Mutating a minibinder against ribosomal protein L7/L12

The binder covers a mostly helical surface on ribosomal protein L7/L12 from an Armatimonadota bacterium, where leucines and isoleucines lie among charged side chains. All structures and binding outcomes here are computed estimates, and none has been tested in an experiment.

The target sequence, possibly a single domain of the protein, is: MYSRLYPLDDETKPVHVVVLLAAGDRKIQVIKNVREITGSGLKESLELVDSVPQIILRNVTKPDAIRYKERLEAEGAIVEIR

The starting minibinder, 74 residues long, is: MSEEERRARREALEAVEVMPYDSAMDLLEILFYYERQARIYRGRDERLARRYERGASRVYDIFAEELREARARQ

Modelled complex:
């Protein structure tokens, strides 16, 4: 309740960018997850993973960006939220 | 990356759109395995590294053929 009186960080603002820095050793699993997260086809997802470092999502909220980052890191990817 | 390698990569990118999803994923998994093994052995066992590089090249040839066949059907 008191945190709502001090809007020091508005997590609902969709201003964040998710950057895939490296796919790691489980590249196929990362491609599969990128496809599911971005809603892109296989070609587009392969292009993203093949051209790292690459922005994979723009204009996402902080909580969404954290969830996407955690999901990709679980497969060994290196991910940054900007 | 050479011009030839860049062309092969572009052809693979286009081929995955015209192939069944599972077939494309199977080939990509084989390709990435060969590429990773070639990187591991480069500078250590050049004969083995070149063998894995040829394996990767064969996968690229399969993608190129799939693309050509799909275009011929249009």
């Amino acid at each position: 309740m008191y945190s709502r009186l001090y809007p020091l960080d508005d997590e609902t603002k969709p201003v964040h960018v998710v950057v895939l820095l490296a796919a790691g050793d489980r590249k196929i699993q990362v491609i599969k997850n990128v496809r599911e997260i971005t809603g892109s086809g296989l070609k587009e997802s392969l292009e993203l993973v093949d051209s790292v470092p690459q922005i994979i999502l723009r204009n996402v909220t902080k909580p969404d960006a954290i969830r996407y980052k955690e999901r990709l890191e679980a497969e060994g990817a290196i991910v940054e939220i900007r | 990356m050479s011009e030839e390698e860049r062309r092969a990569r572009r052809e693979a990118l286009e081929a995955v759109e015209v192939m069944p999803y599972d077939s494309a994923m199977d080939l990509l998994e084989i390709l990435f395995y060969y590429e990773r093994q070639a990187r591991i052995y480069r500078g250590r066992d050049e004969r083995l590294a070149r063998r894995y590089e040829r394996g990767a090249s064969r996968v690229y040839d399969i993608f190129a053929e799939e693309l050509r066949e799909a275009r011929a059907r249009q």

From binder helix 1, L13 and V16 lie against the target's stretch from L42 to E47, while R9 forms a salt bridge with target D50, and E14 and E17 with target K43. From helix 2, M25, L28, E29 and F32 gather around target I28, and Y21 meets target R35. Each trial mutates the best design so far, called the parent sequence, and is compared with it.

Trial 1 is L13I, in helix 1. After this mutation, the binder is predicted to hold the target more tightly than the parent sequence does. Leucine touches target L46 and E47, and isoleucine keeps both while adding K43. The two are equally large and hydrophobic, so branching closer to the backbone may simply fit this spot better. L13I is carried forward.

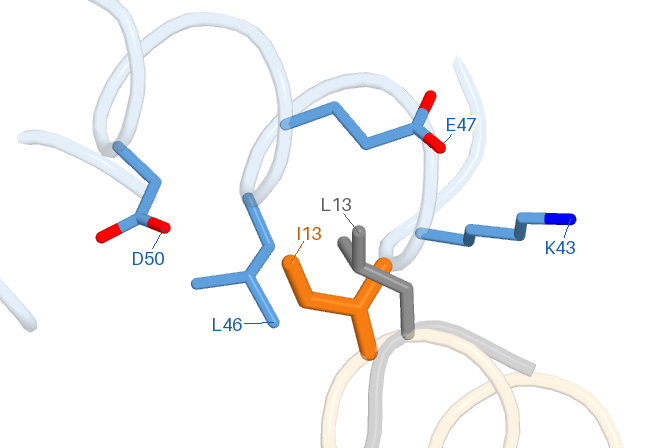
L13I is shown beside target K43, L46, E47 and D50, with the old side chain gray, the new one orange and target residues blue. In every panel, a dashed line is a polar contact in that particular model; a bond that most other predictions lack is treated as absent in the text.

Trial 2 is E14W. According to the prediction, this variant binds far worse than the parent sequence. The glutamate pairs with the positive charge of target K43, a salt bridge that bulky, neutral tryptophan cannot form. The variant has no reliable modeled placement on the target, so its contacts are unknown, and it is dropped.

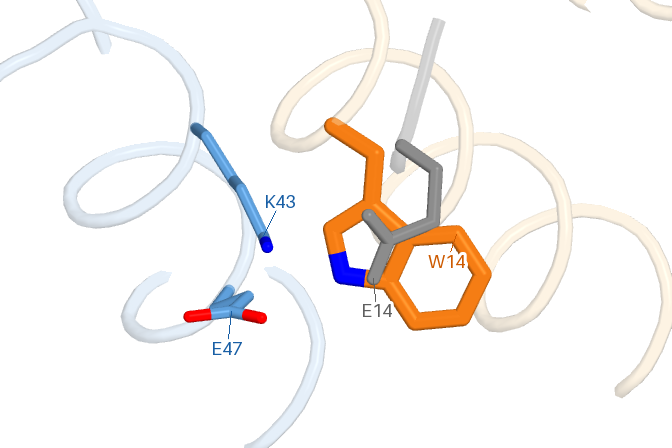
E14W is overlaid on the parent's pose near target K43 and E47.

Trial 3 is E14F+V16A+F32L. For this variant, predicted binding deteriorates sharply. In the parent, V16 rests against target L42, K43 and L46, and F32 against target K27, I28 and I31. Shrinking both could loosen the hydrophobic packing just as E14F removes a salt bridge. No dependable complex emerges, the effects cannot be separated, and the parent stays.

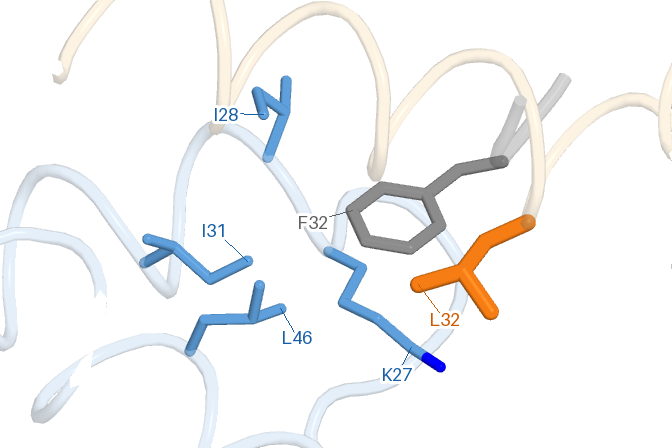
F32L is overlaid on the parent's pose near target K27, I28, I31 and L46.

Trial 4 is E14Y. With it, the binder is expected to hold on far more loosely than the parent sequence does, and its placement is uncertain. Tyrosine has a polar hydroxyl but no negative charge to offer target K43. Together with E14W, this suggests that the site either benefits from the charge or accommodates rings poorly. E14 remains.

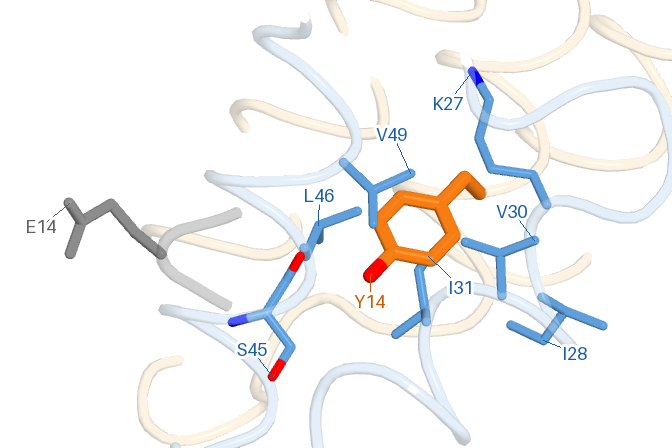
E14Y is overlaid on the parent's pose, with target residues including K27, I28, I31 and L46.

Trial 5 is R9T. The prediction has this variant binding far worse than the parent sequence. Arginine reaches target D50 to form a salt bridge, despite lying near the like charge of target K27. Short, neutral threonine would give up that pairing, a plausible cause, although the model cannot place the variant with confidence. R9 stays.

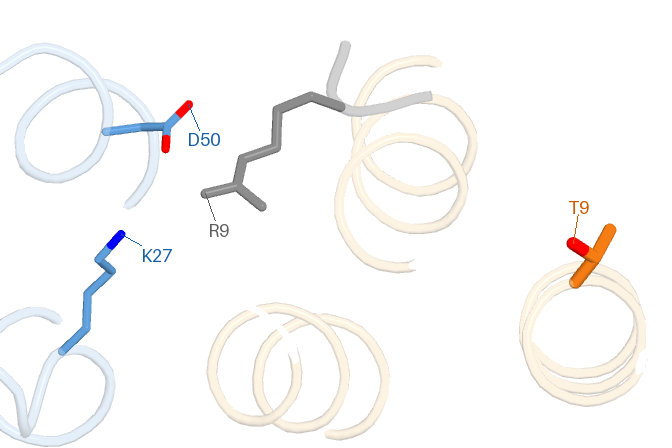
R9T is overlaid on the parent's pose near target K27 and D50.

Trial 6 is M25R+R36H, both in helix 2. For this pair, binding is expected to deteriorate greatly. M25 lies against target I28, K32 and L42, and R36 touches target D25. Arginine at 25 would bring a charge next to hydrophobic residues and a lysine, while histidine at 36 has less reach. Without a trustworthy complex, either could be responsible, and neither is kept.

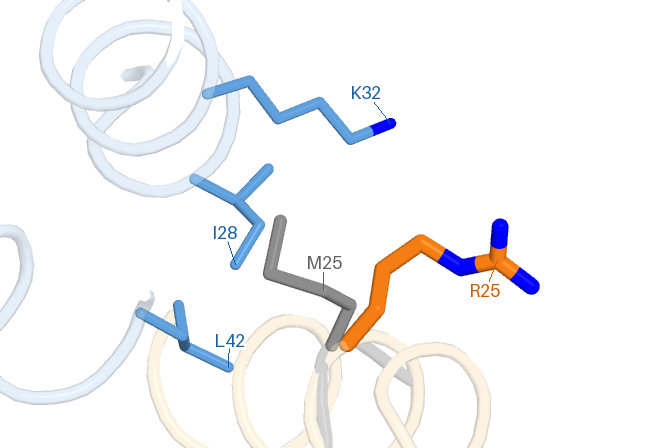
M25R is overlaid on the parent's pose near target I28, K32 and L42.

Trial 7 is E17F. After this mutation, the modeled hold on the target is far looser than that of the parent sequence. E17 lies along target K43 and pairs with its charge, though it also sits near the negative target E44. Phenylalanine removes attraction and repulsion together, and the attraction may matter more. The variant finds no convincing position and is set aside.

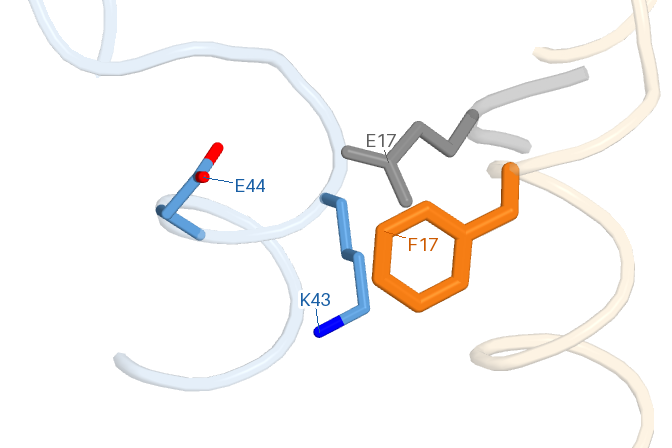
E17F is shown with target K43 and E44.

Trial 8 is A12M+Y41L. According to the prediction, this variant binds better than the parent sequence. A12 has no steady contact, whereas the longer methionine reaches target L46 and extends the hydrophobic interface. Position 41, in helix 2, makes no lasting contact before or after, but binder R39 gains a salt bridge with target D25. Either new contact could help, and neither mutation is tested alone. Both are carried forward.

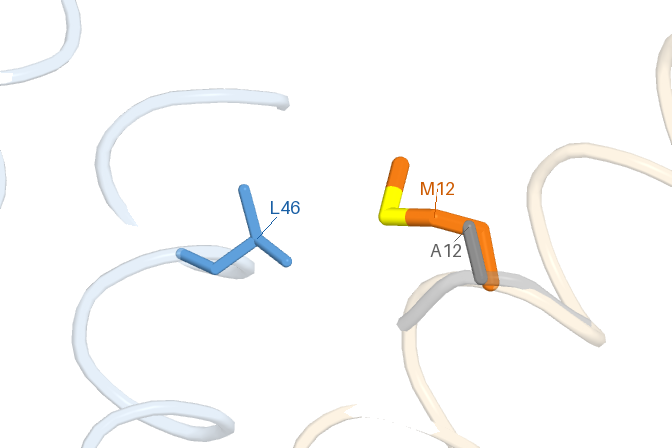
A12M is shown with target L46.

Trial 9 is I30A+V59I+Y60F. For this variant, computed binding improves. Position 30 is in helix 2 and the others are in helix 3, and none touches the target steadily in either design. The salt bridge from binder R39 to target D25 even disappears, so the contacts do not explain the gain. A change in the binder's internal packing is one possibility. All three mutations join the parent sequence.

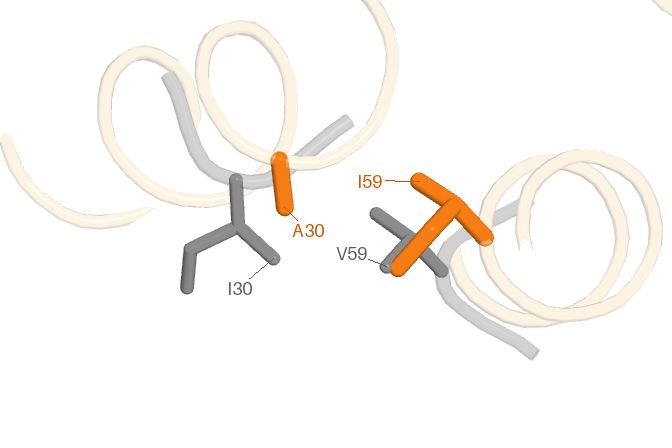
I30A and V59I are shown, with no target residue close enough to draw.

Trial 10 is A24E+L28M+E29Q. With these mutations, the binder is predicted to hold on much more loosely than the parent sequence does. In the parent, A24 grazes target L42, L28 meets target L46, and E29 lies against target I28. A glutamate beside leucine could be costly to bury, but the other changes may also disturb the fit. No reliable complex settles the question, and the set is dropped.

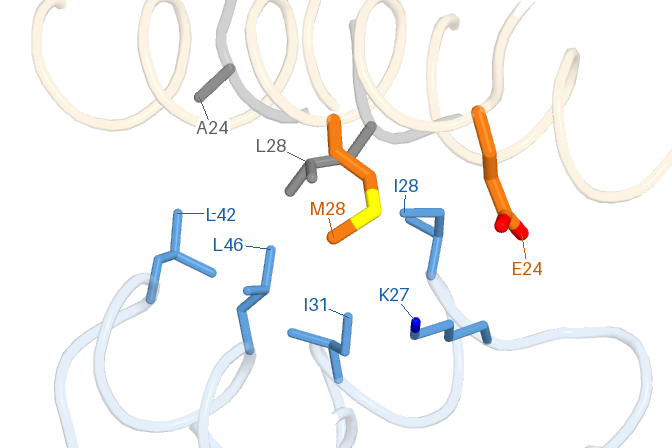
L28M and A24E are shown with target K27, I28, I31, L42 and L46.

Trial 11 is E17Q+Y21L. In the prediction, this variant binds worse than the parent sequence. Glutamine still touches target K43 but loses the salt bridge, along with the repulsion from target E44. Leucine keeps the tyrosine's partners, target R35 and L42, and binder L28 gains contact with L42. A need for negative charge at 17 would fit both this result and E17F, though losing the ring at 21 may contribute. The parent is retained.

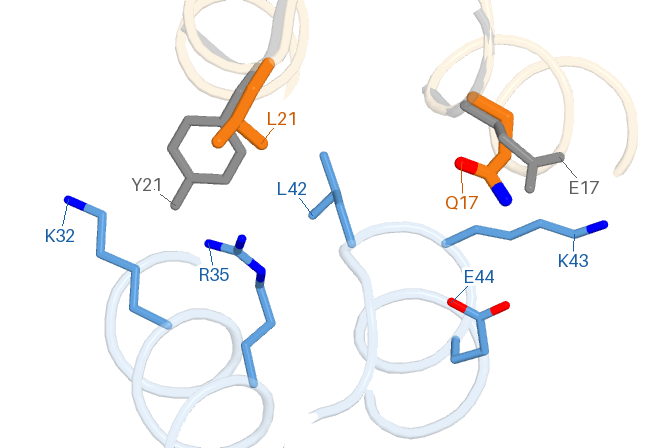
Y21L and E17Q are shown with target K32, R35, L42, K43 and E44.

Trial 12 is A24F. For this variant, modeled binding deteriorates. Alanine only brushes target L42, while phenylalanine settles against target L46. Elsewhere, binder R9, L28 and R39 gain contacts with target D50, I28 and D25, respectively, but V16 loses target L46 and Y21 loses target R35. The ring seems to rearrange the interface, showing how new contacts can come at the expense of existing ones. A24 stays.

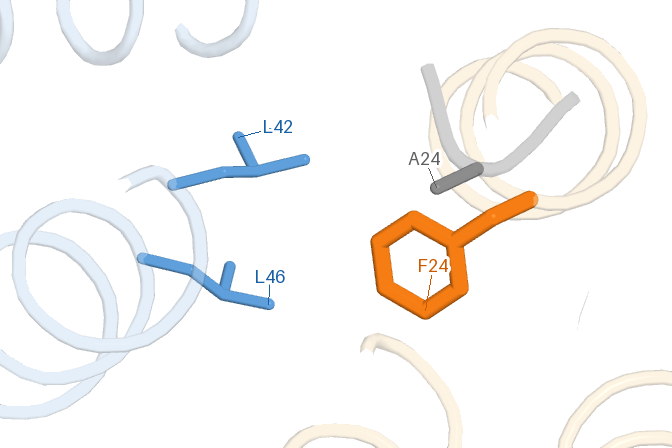
A24F is shown with target L42 and L46.

Trial 13 is L28F. After this mutation, the binder is expected to grip the target far more loosely than the parent sequence does. L28 sits against target L46, and phenylalanine is also hydrophobic but larger and more rigid. It may not fit the space, although the variant's placement is too uncertain to show a clash. Leucine is kept.

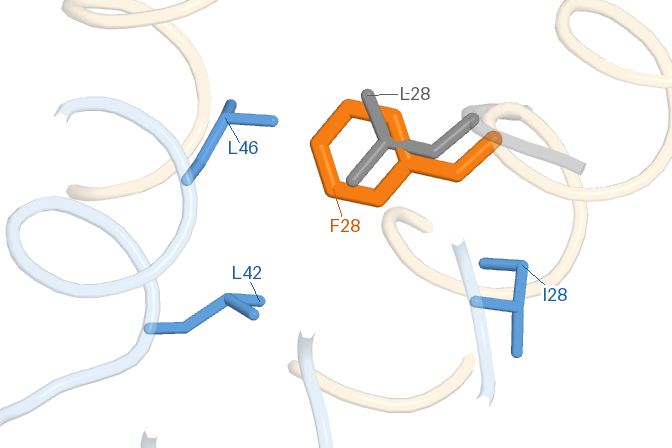
L28F is shown with target I28, L42 and L46.

Trial 14 is I13L+L28A+E29F. According to the prediction, this variant binds far worse than the parent sequence. It undoes the isoleucine that touches target K43, L46 and E47, trims another side chain facing L46, and puts a ring beside target I28. With no dependable complex, the loss cannot be assigned to any one change. The parent stands.

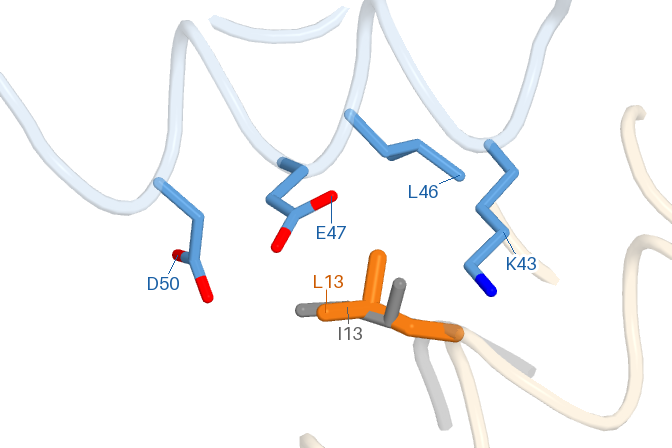
I13L is shown with target K43, L46, E47 and D50.

Trial 15 is E14Q+V16I. For this pair, predicted binding falls steeply. By now E14 only skims target K43, and glutamine makes no steady contact. Isoleucine at 16 keeps target L42 and K43 but loses L46, as does binder M12. The extra bulk may push helix 1 away from L46, though E14Q could share responsibility. Neither mutation is kept.

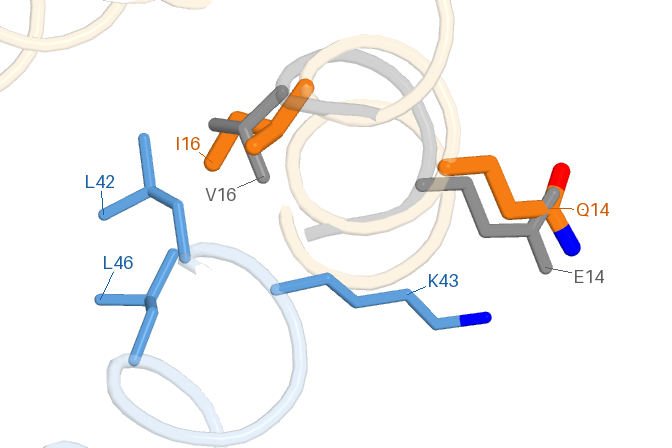
V16I and E14Q are shown with target L42, K43 and L46.

Trial 16 is Y21R. With it, the computed hold is far looser than that of the parent sequence. Tyrosine lies against target R35 and L42. Arginine still touches R35 but loses L42 and brings two positive charges together. Repulsion and lost hydrophobic contact are likely causes, and Y21 remains.

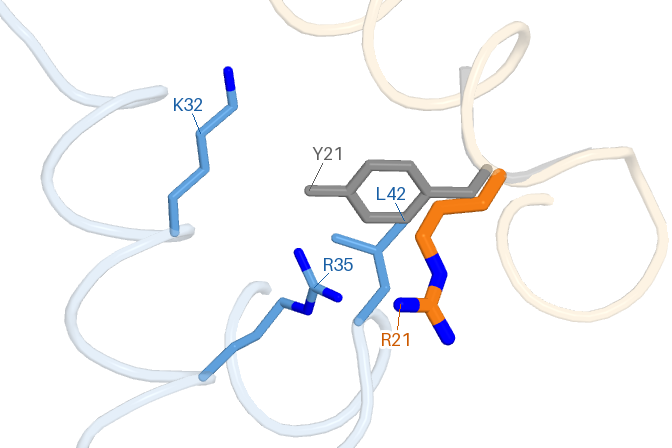
Y21R is shown with target K32, R35 and L42.

Trial 17 is A24Q+F32M. The prediction has this variant binding far worse than the parent sequence. Glutamine adds polar bulk near target L42, and methionine replaces the broad ring covering target K27, I28 and I31. Either could spoil the fit, but the model gives no reliable arrangement to inspect. The pair is discarded.

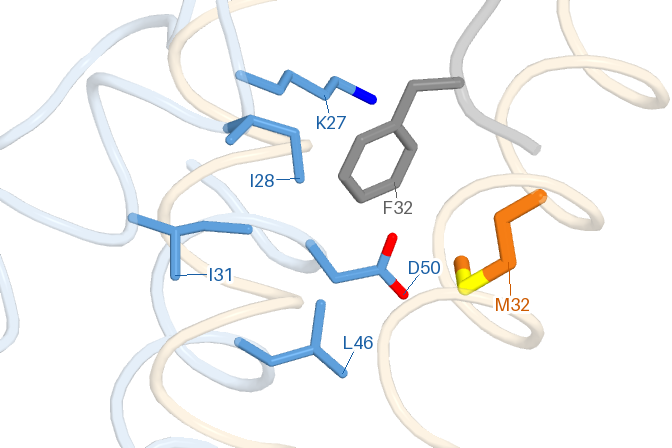
F32M is overlaid on the parent's pose near target K27, I28, I31, L46 and D50.

The best design overall comes from trial 9 and carries A12M+L13I+I30A+Y41L+V59I+Y60F. It is predicted to bind far better than the starting design, with a confidently modeled interface.

Its sequence is: MSEEERRARREMIEAVEVMPYDSAMDLLEALFYYERQARILRGRDERLARRYERGASRIFDIFAEELREARARQ

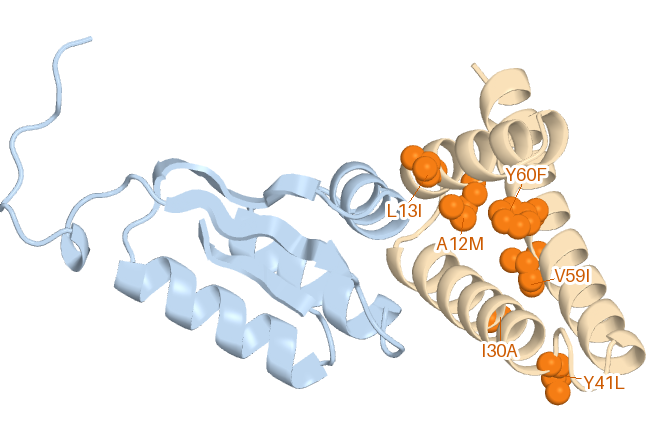
The final complex is shown with the target pale blue, the binder pale orange and the side chains that differ from the start as orange spheres.

For this target, the predictions favor closely fitted hydrophobic side chains. On binder helix 1, these are methionine at 12, isoleucine at 13 and valine at 16, all touching target L46. On helix 2, L28 also meets L46, M25 spans target I28 and L42, and E29 rests against I28. The rings of binder Y21 and F32 cover the regions around target R35 and I31, respectively. Around this center, the favored design matches charges, pairing binder R9 with target D50, E17 with K43, and R36 with D25.

The predictions argue against aromatic residues at 14, phenylalanine at 24 or 28, arginine at 21, and removing the charge at 9 or 17. Resizing V16, charging M25 and replacing the F32 ring also look unfavorable, though that evidence comes only from combined mutations. Positions without steady target contact appear to leave more room for change, and mutating them can improve predicted binding.